# Side-chain swaps in a nanobody against a DUF4129 domain-containing protein

The target was a DUF4129 domain-containing protein from Micrococcales.

Target sequence: MPAPLPEAVADELTRLVRRWQALPLDQALSFSAPVRALAQQYAAARHPGIPLPDLGPAVLPDQLTVVLYDALAAGDVTPAAAHADLVGLRRTLSARPNAGSRPVE

Starting nanobody, numbered sequentially along the chain: ELQLVESGGGLVQAGGSLTVSCAASGFTDDFYIEHWSRQAPGKERELVATIGIRDSTNYADTVKGRFTISRDNAKNTLYLQMNSLKPEDTAMYYCARIDGSGLGPVYWGQGTQVTVSG

The predicted pose of the binder on its target:
Amino acid sequence: MPAPLPEAVADELTRLVRRWQALPLDQALSFSAPVRALAQQYAAARHPGIPLPDLGPAVLPDQLTVVLYDALAAGDVTPAAAHADLVGLRRTLSARPNAGSRPVE
Amino acid sequence: ELQLVESGGGLVQAGGSLTVSCAASGFTDDFYIEHWSRQAPGKERELVATIGIRDSTNYADTVKGRFTISRDNAKNTLYLQMNSLKPEDTAMYYCARIDGSGLGPVYWGQGTQVTVSG
């Protein structure tokens, strides 16, 4: 088995994955962009110029988990920075994508 | 050597059911995203169903409620259960593995033909 993720990072990933899997499909699709952007950011040093493939919203947290694990193992991101990134992403998932920009009353 | 071998394709009547299987050999890790894709004549290959490392699944809209992806890790085998088959489901069905990021090499099987008549 690979070495475990730092506890704070693993805990935050678990919260993110549980929230993602509980979302209705339309909400998961709405939040795919910020999750994909973070995963792409973690992949960038090891896979420059290669876009993260779209394998559907159900596996996007798996994609994030793997690229984060690889980035931490390579030292491309610190555990503290990764934790902060994941907290920020979870807060984005808690805010609706169109909160305060809903067209017409 | 790394191999994915599909089986279980065949001719089936519309409304019928069929299970296709994909046996993997030579793979040493368990953290692959696995999927079924299909290609009908004159069409591009399309993703049908995906199963992630944590067993989360997603399906193309055209197959939701009718198809089920599953796997048996002890047998290193991926399955696609196809119910309520339609002539539009006629295609070559391919299994695939890619590392969990989606950025590593994609391993494809050779495909198994599913033909739905009537």
């Amino acid at each position: 088995m690979p070495a475990p993720l730092p506890e704070a990072v693993a805990d935050e990933l678990t919260r993110l994955v549980r929230r993602w899997q509980a979302l209705p499909l339309d909400q998961a699709l709405s939040f795919s962009a910020p999750v994909r952007a973070l995963a792409q950011q973690y992949a960038a040093a090891r896979h420059p110029g290669i876009p993260l493939p779209d394998l559907g919203p159900a596996v996007l947290p798996d994609q994030l988990t793997v690229v984060l694990y690889d980035a931490l193992a390579a030292g491309d991101v610190t555990p503290a920075a990764a934790h902060a990134d994941l907290v920020g992403l979870r807060r984005t998932l808690s805010a609706r994508p169109n909160a305060g920009s809903r067209p017409v009353e | 050597e790394l191999q994915l071998v599909e089986s279980g394709g065949g001719l089936v009547q519309a409304g019928g059911s069929l299970t296709v299987s994909c046996a993997a050999s030579g793979f040493t890790d368990d953290f692959y995203i696995e999927h079924w894709s299909r290609q009908a004549p004159g069409k591009e290959r399309e993703l049908v169903a995906t199963i992630g490392i944590r067993d989360s699944t997603n399906y193309a809209d055209t197959v939701k409620g009718r198809f089920t992806i599953s796997r048996d890790n002890a047998k290193n085998t991926l399955y696609l259960q196809m119910n309520s088959l339609k002539p539009e489901d006629t295609a070559m069905y391919y299994c695939a593995r890619i590392d969990g990021s989606g950025l590593g090499p994609v391993y494809w099987g050779q495909g198994t033909q599913v033909t739905v008549s009537g």

Every structure and effect described here was computed rather than measured, with each outcome resting on a model's assessment of the predicted interface.

Round 1. The starting nanobody, the first baseline, received three swaps: R to F at position 54, S to D at 101 and G to Y at 102. The modelled interface deteriorated. In CDR2, R54 had formed a salt bridge with target D62, hydrogen-bonded to T65 and rested against V17. In CDR3, S101 had made a backbone hydrogen bond to target Q63 and touched V66, while G102 had only grazed the surface. The variant could not be placed reliably, so its contacts were unknown.

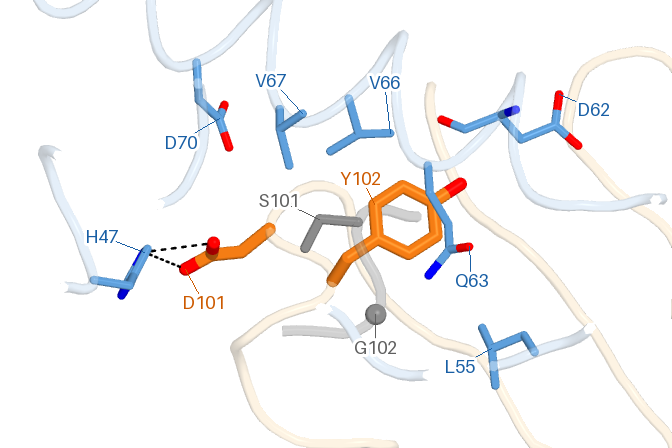
Binder swaps G to Y at 102 and S to D at 101, with old side chains gray, new ones orange and target residues, including H47, Q63 and V66, blue. Dashes in these pictures mark polar contacts in a single prediction; some don't hold up in repeat predictions, and the text doesn't count them.

Round 2. Pairing R to F at position 54 with G to E at 100 left the design behind in the prediction. Binder G100 had lain lightly against target D62, Q63 and V66. The swaps removed a positive charge and added a negative one near an acidic target residue, but without a dependable pose the cause remained open.

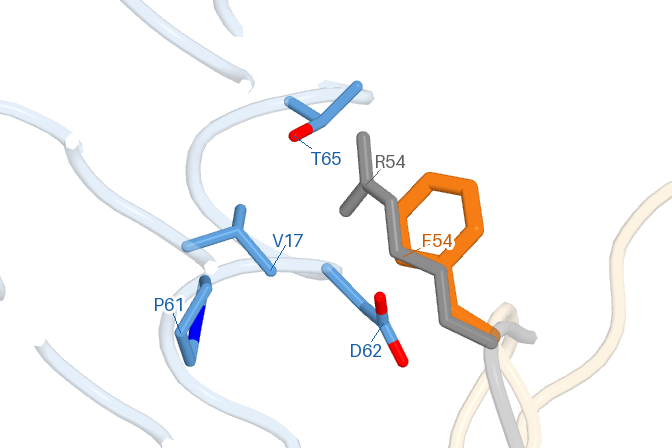
R to F at binder position 54, overlaid on the earlier pose beside target V17, P61, D62 and T65.

Round 3. With G to Y at position 52 and R to L at 54, both in CDR2, the modelled interface worsened. Binder G52 had skimmed target V59 and D62, where a tyrosine ring may have lacked room. No trustworthy complex emerged to test that idea or to separate it from the leucine's effect.

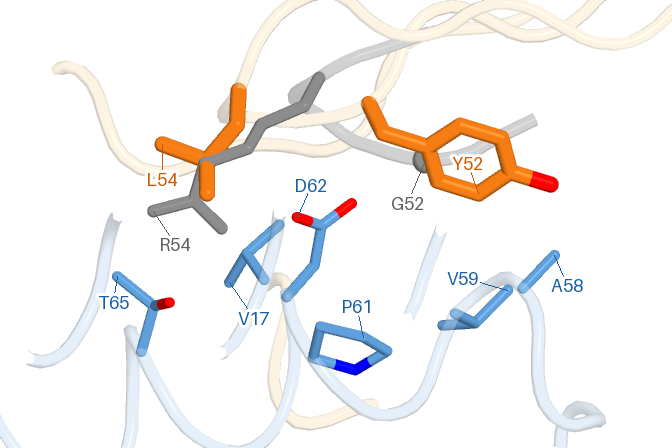
Binder swaps R to L at 54 and G to Y at 52, with target V17, V59, D62 and T65.

Round 4. CDR3 took G to Y at position 100 and S to L at 101, and the variant came out behind in the prediction. Small residues near target Q63 and V66 had become bulky ones. Crowding against that helix was plausible, although the new arrangement was unresolved.

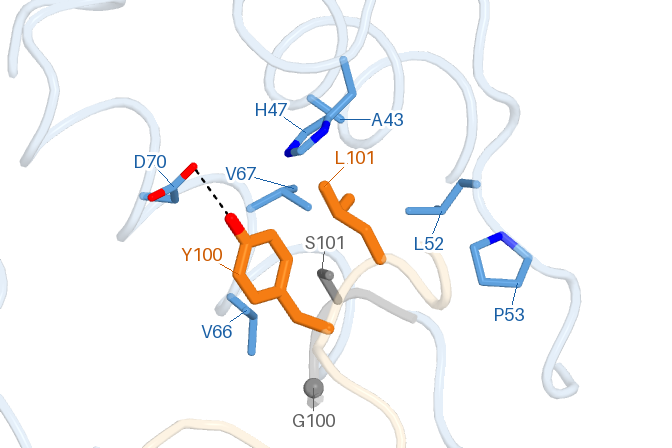
Binder swaps S to L at 101 and G to Y at 100, with target H47, V66, V67 and D70.

Round 5. The swaps were T to F at position 50, G to K at 52 and G to R at 100. The prediction favored the baseline. Binder T50 had sat against target V59, which G52 also brushed, so enlarging both may have overfilled that spot. The variant's placement was too uncertain to confirm this.

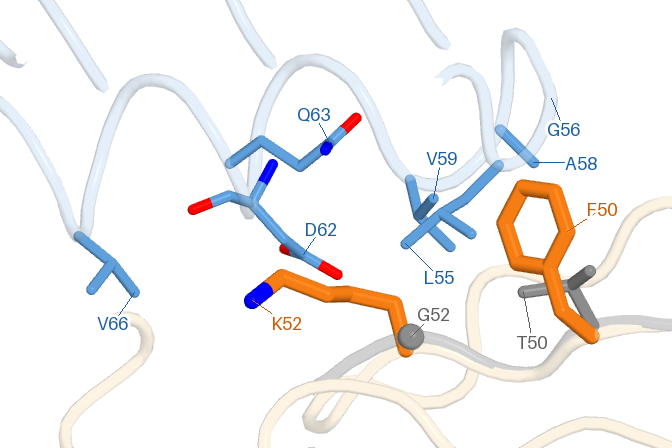
Binder swaps G to K at 52 and T to F at 50, overlaid on the earlier pose near target L55, V59 and D62.

Round 6. Combining I to P at position 51, I to E at 98 and G to A at 102 made the modelled interface deteriorate. The original residues had made only glancing contact, I51 with target V59 and the others around target L55. Those contacts did not explain the loss, and no reliable new pose appeared.

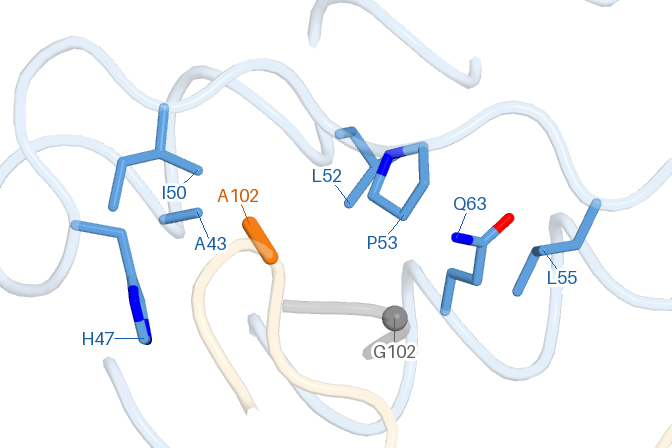
G to A at binder position 102, overlaid on the earlier pose near target P53, L55 and Q63.

Round 7. A variant carrying N to M at position 58 and S to L at 101 fell behind in the prediction. Binder N58 had lain against target G56 and A58 and hydrogen-bonded to the backbone of A58. Both swaps traded small polar groups for hydrophobic ones, but the model could not settle where these went.

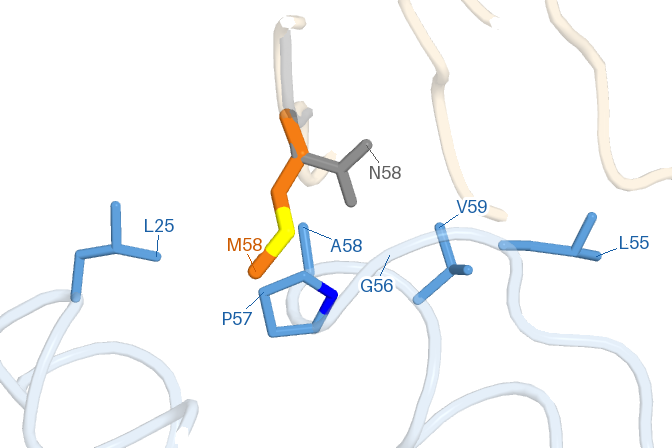
N to M at binder position 58, overlaid on the earlier pose beside target G56, P57 and A58.

Round 8. After T to V at position 57 and L to E at 103, the modelled interface was poorer. Binder T57 had scarcely reached target A58, whereas L103 had nestled against target H47, L52 and P53. Placing a carboxylate on that largely nonpolar patch was the likelier problem, an inference from the old contacts because the new pose was uncertain.

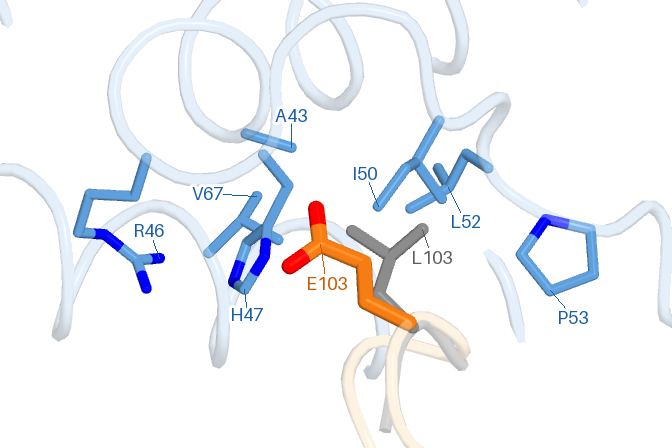
L to E at binder position 103, with target A43, H47, I50, L52 and P53.

Round 9. The swaps were R to F at position 54, N to Y at 58 and V to A at 106. The modelled interface improved greatly, and this design became the baseline. Binder F54 gave up the salt bridge but lay against target V17, D62 and T65, with backbone hydrogen bonds to Q21 and D62. Binder Y58 lost the hydrogen bond to target A58 and covered G56 and P57, a glycine and proline surface well suited to an aromatic ring. Position 106 made no lasting contact before or after. Elsewhere, binder I33 shifted from target L55 and V59 to D62 and Q63, and binder F31 reached target Y69. Since F54 had also appeared in losing designs, the gain probably depended on its companions, though no swap was isolated.

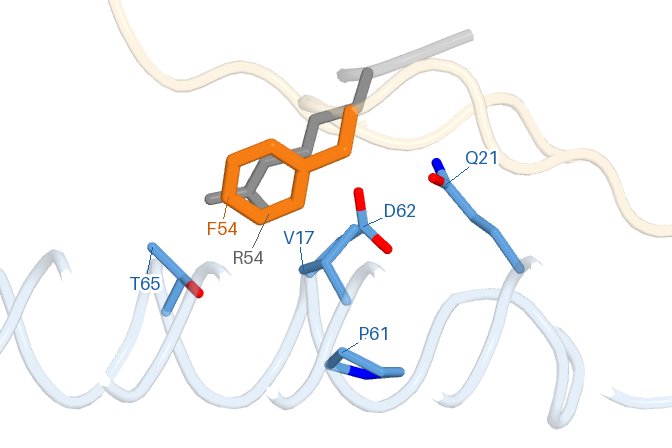
R to F at binder position 54, with target V17, Q21, D62 and T65.

Round 10. The new baseline received Y to N at position 58, D to R at 99 and G to F at 102, and came out behind in the prediction. Binder R99 gained a salt bridge with target D70. However, N58 no longer covered target P57, F102 only grazed target P53, and binder L103 left target A43 and H47. The lost packing apparently outweighed the new charge pair.

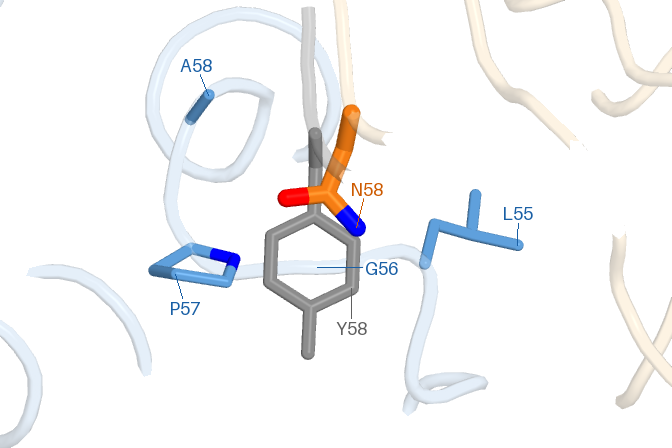
Y to N at binder position 58, with target L55, G56, P57 and A58.

Round 11. With S to G at position 56 and G to E at 102, the modelled interface deteriorated. Both positions touched the target only lightly before and after. Next door, binder L103 lost target L52, and S101 exchanged its packing against target H47 for a backbone hydrogen bond. A side chain at 102 may have disturbed the seating of CDR3.

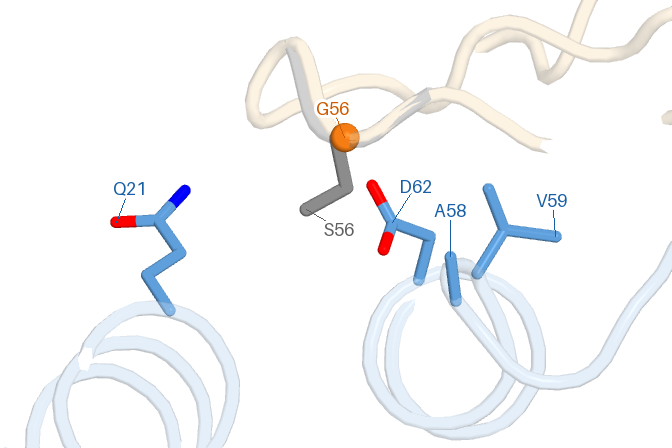
S to G at binder position 56, with target Q21, A58, V59 and D62.

Round 12. Swapping G to R at position 52, Y to F at 58 and S to E at 101 put the design far behind in the prediction. No credible pose remained. Arginine demanded room near target V59 and D62, phenylalanine removed the hydroxyl from the ring covering target G56 and P57, and glutamate replaced a serine resting on target H47. Any of these could have contributed.

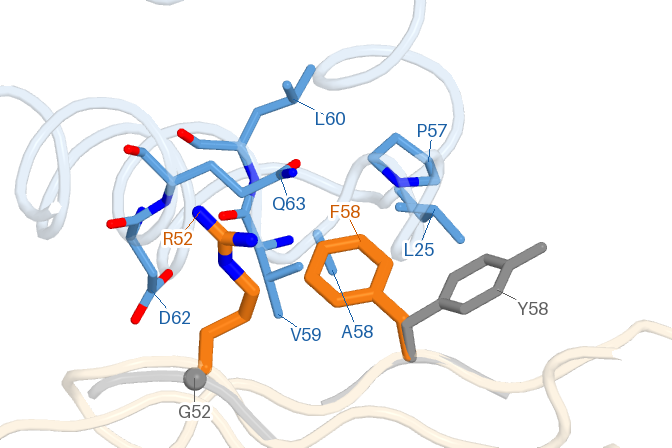
Binder swaps Y to F at 58 and G to R at 52, overlaid on the earlier pose near target P57, V59 and D62.

Round 13. Two aromatic swaps, I to F at position 53 and S to Y at 101, worsened the modelled interface. Binder Y101 reached widely, meeting target R46, H47, V67 and D70 and hydrogen-bonding to R46 and D76. Binder F53 kept the backbone hydrogen bond to target D62, but leaned on target P2 where isoleucine had fitted against D62 and T65. That fit on the helix may have mattered more than the tyrosine's added reach.

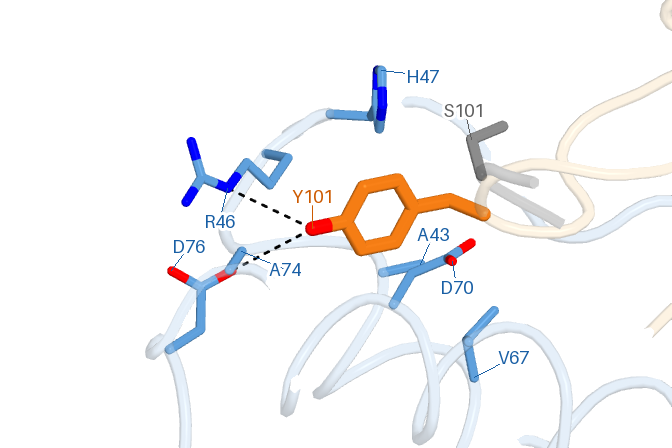
S to Y at binder position 101, with target R46, H47, D70 and D76.

Round 14. The variant combined I to Y at position 53, Y to R at 58 and G to E at 102. Its modelled interface deteriorated sharply, and it could not be positioned with confidence. Replacing both the isoleucine on target D62 and T65 and the ring on target G56 and P57 plausibly removed important support, although the glutamate could have shared the blame.

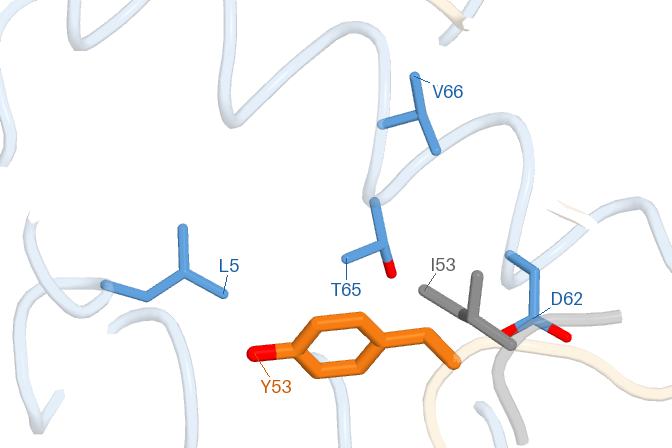
I to Y at binder position 53, with target L5, D62, T65 and V66.

Round 15. Together, D to S at position 29, F to K at 54 and D to H at 55 came out behind in the prediction. Binder K54 merely brushed target D62, forming no salt bridge and losing the phenylalanine's packing across V17, D62 and T65. Binder positions 29 and 55 had been marginal, which made the missing ring the likeliest cause. A new hydrogen bond from binder S56 to target D62 did not rescue the design.

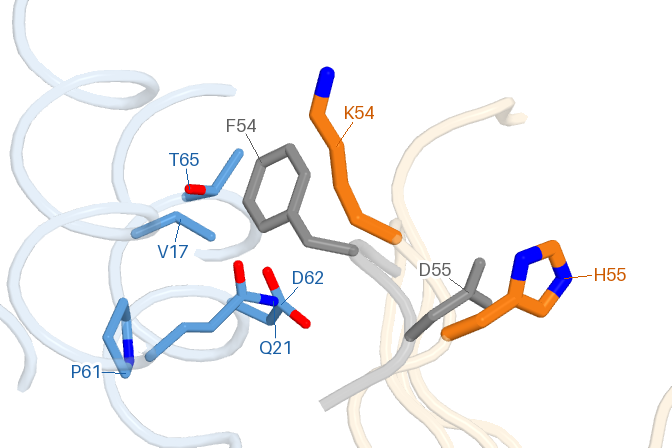
Binder swaps F to K at 54 and D to H at 55, with target V17, Q21, D62 and T65.

Round 16. A large deterioration of the modelled interface followed I to Q at position 33 and Y to L at 58. In CDR1, I33 had pressed against target D62, Q63 and V66. Glutamine made that side chain polar, while leucine removed the flat ring over target G56 and P57. Both changes could have hurt, but no dependable structure showed how.

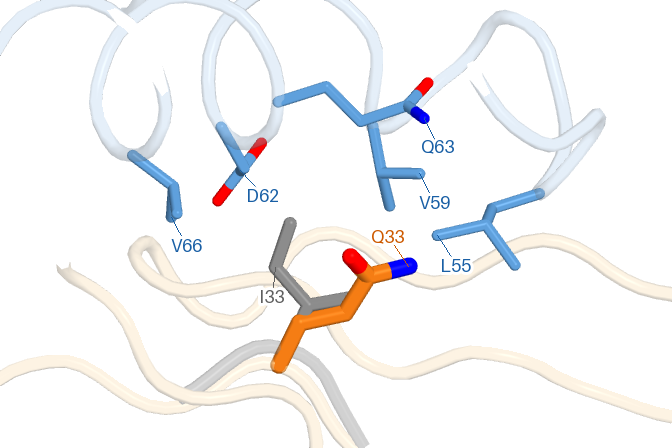
I to Q at binder position 33, overlaid on the earlier pose near target D62, Q63 and V66.

Round 17. With E to D at position 34 and G to E at 100, the design came out ahead in the prediction and became the baseline. Binder position 34 had no persistent target contact in either form, and E100, like the glycine, only skimmed target V66 and D70. Binder S56 gained a hydrogen bond to target D62. The swapped residues' own contacts did not explain the improvement, which may have been indirect.

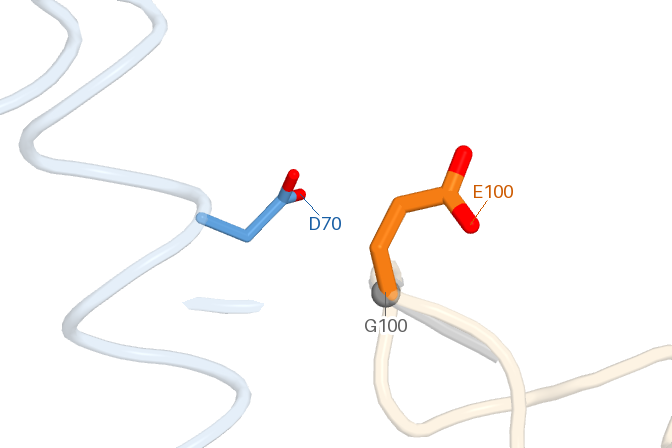
G to E at binder position 100, with target D70.

Round 18. The swaps S to A at position 101 and G to F at 102 left the variant far behind this baseline in the prediction. Binder A101 retained only a trace of the serine's contact with target H47, and F102 found no stable partner. Binder L103 lost target I50, and the bond from binder S56 to target D62 disappeared. Glycine at 102 may have allowed a loop shape that larger residues could not adopt.

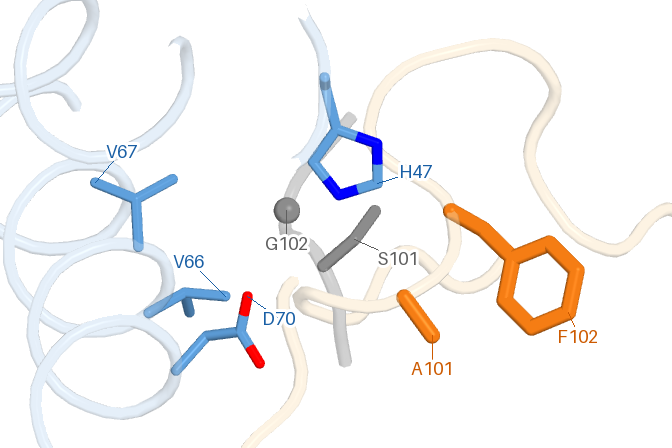
Binder swaps S to A at 101 and G to F at 102, with target H47, V66, V67 and D70.

Round 19. After D to G at position 55, I to S at 98 and P to Y at 105, the modelled interface deteriorated. Binder S98 lost the isoleucine's contact with target L55, while Y105 newly reached target P53 and L55. Binder G55 no longer grazed target D62, and S56 lost its hydrogen bond to that residue. The added aromatic contact apparently failed to repay these losses.

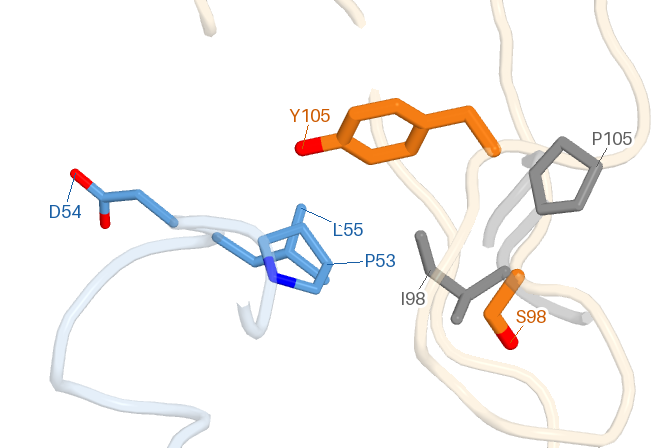
Binder swaps P to Y at 105 and I to S at 98, with the old binder overlaid on the new pose beside target P53, D54 and L55.

The best design overall came from round 17. It carried E to D at position 34, R to F at 54, N to Y at 58, G to E at 100 and V to A at 106. It finished far ahead of the start in the prediction, with moderate confidence in its modelled interface.

Final sequence: ELQLVESGGGLVQAGGSLTVSCAASGFTDDFYIDHWSRQAPGKERELVATIGIFDSTYYADTVKGRFTISRDNAKNTLYLQMNSLKPEDTAMYYCARIDESGLGPAYWGQGTQVTVSG

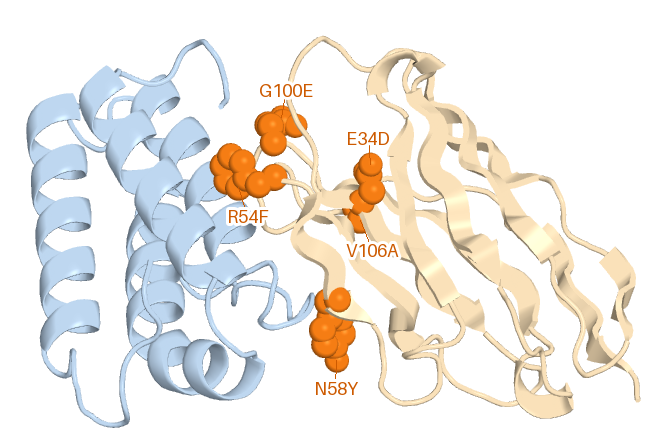
The whole final complex, with the target pale blue, the binder pale orange and side chains that differ from the start as orange spheres.

The predictions favored a binder that covered the target helix from D62 to V66 with hydrophobic side chains while supplying hydrogen bonds to D62. Binder I33, I53 and F54 provided the cover, with F54 extending to target V17, and the bonds came from S56 and the backbone at 53 and 54. On the adjoining target loop, the favored arrangement put binder Y58 over G56 and P57, and binder L47, T50 and I98 around L55. In CDR3, a small serine at 101 met target H47, and a leucine at 103 occupied the patch formed by target A43, H47, I50 and L52.

The predictions disfavored designs that replaced the binder's glycines at 52 or 102, its serine at 101 or its acquired tyrosine at 58. The same held for aromatic residues at 53, lysine at 54, and polar or charged residues at 33, 98 or 103. New salt bridges and aromatic contacts did not compensate when established packing was lost. Because every round combined swaps, these preferences described combinations more securely than single residues: F54 and E100 each appeared in both losing and winning designs.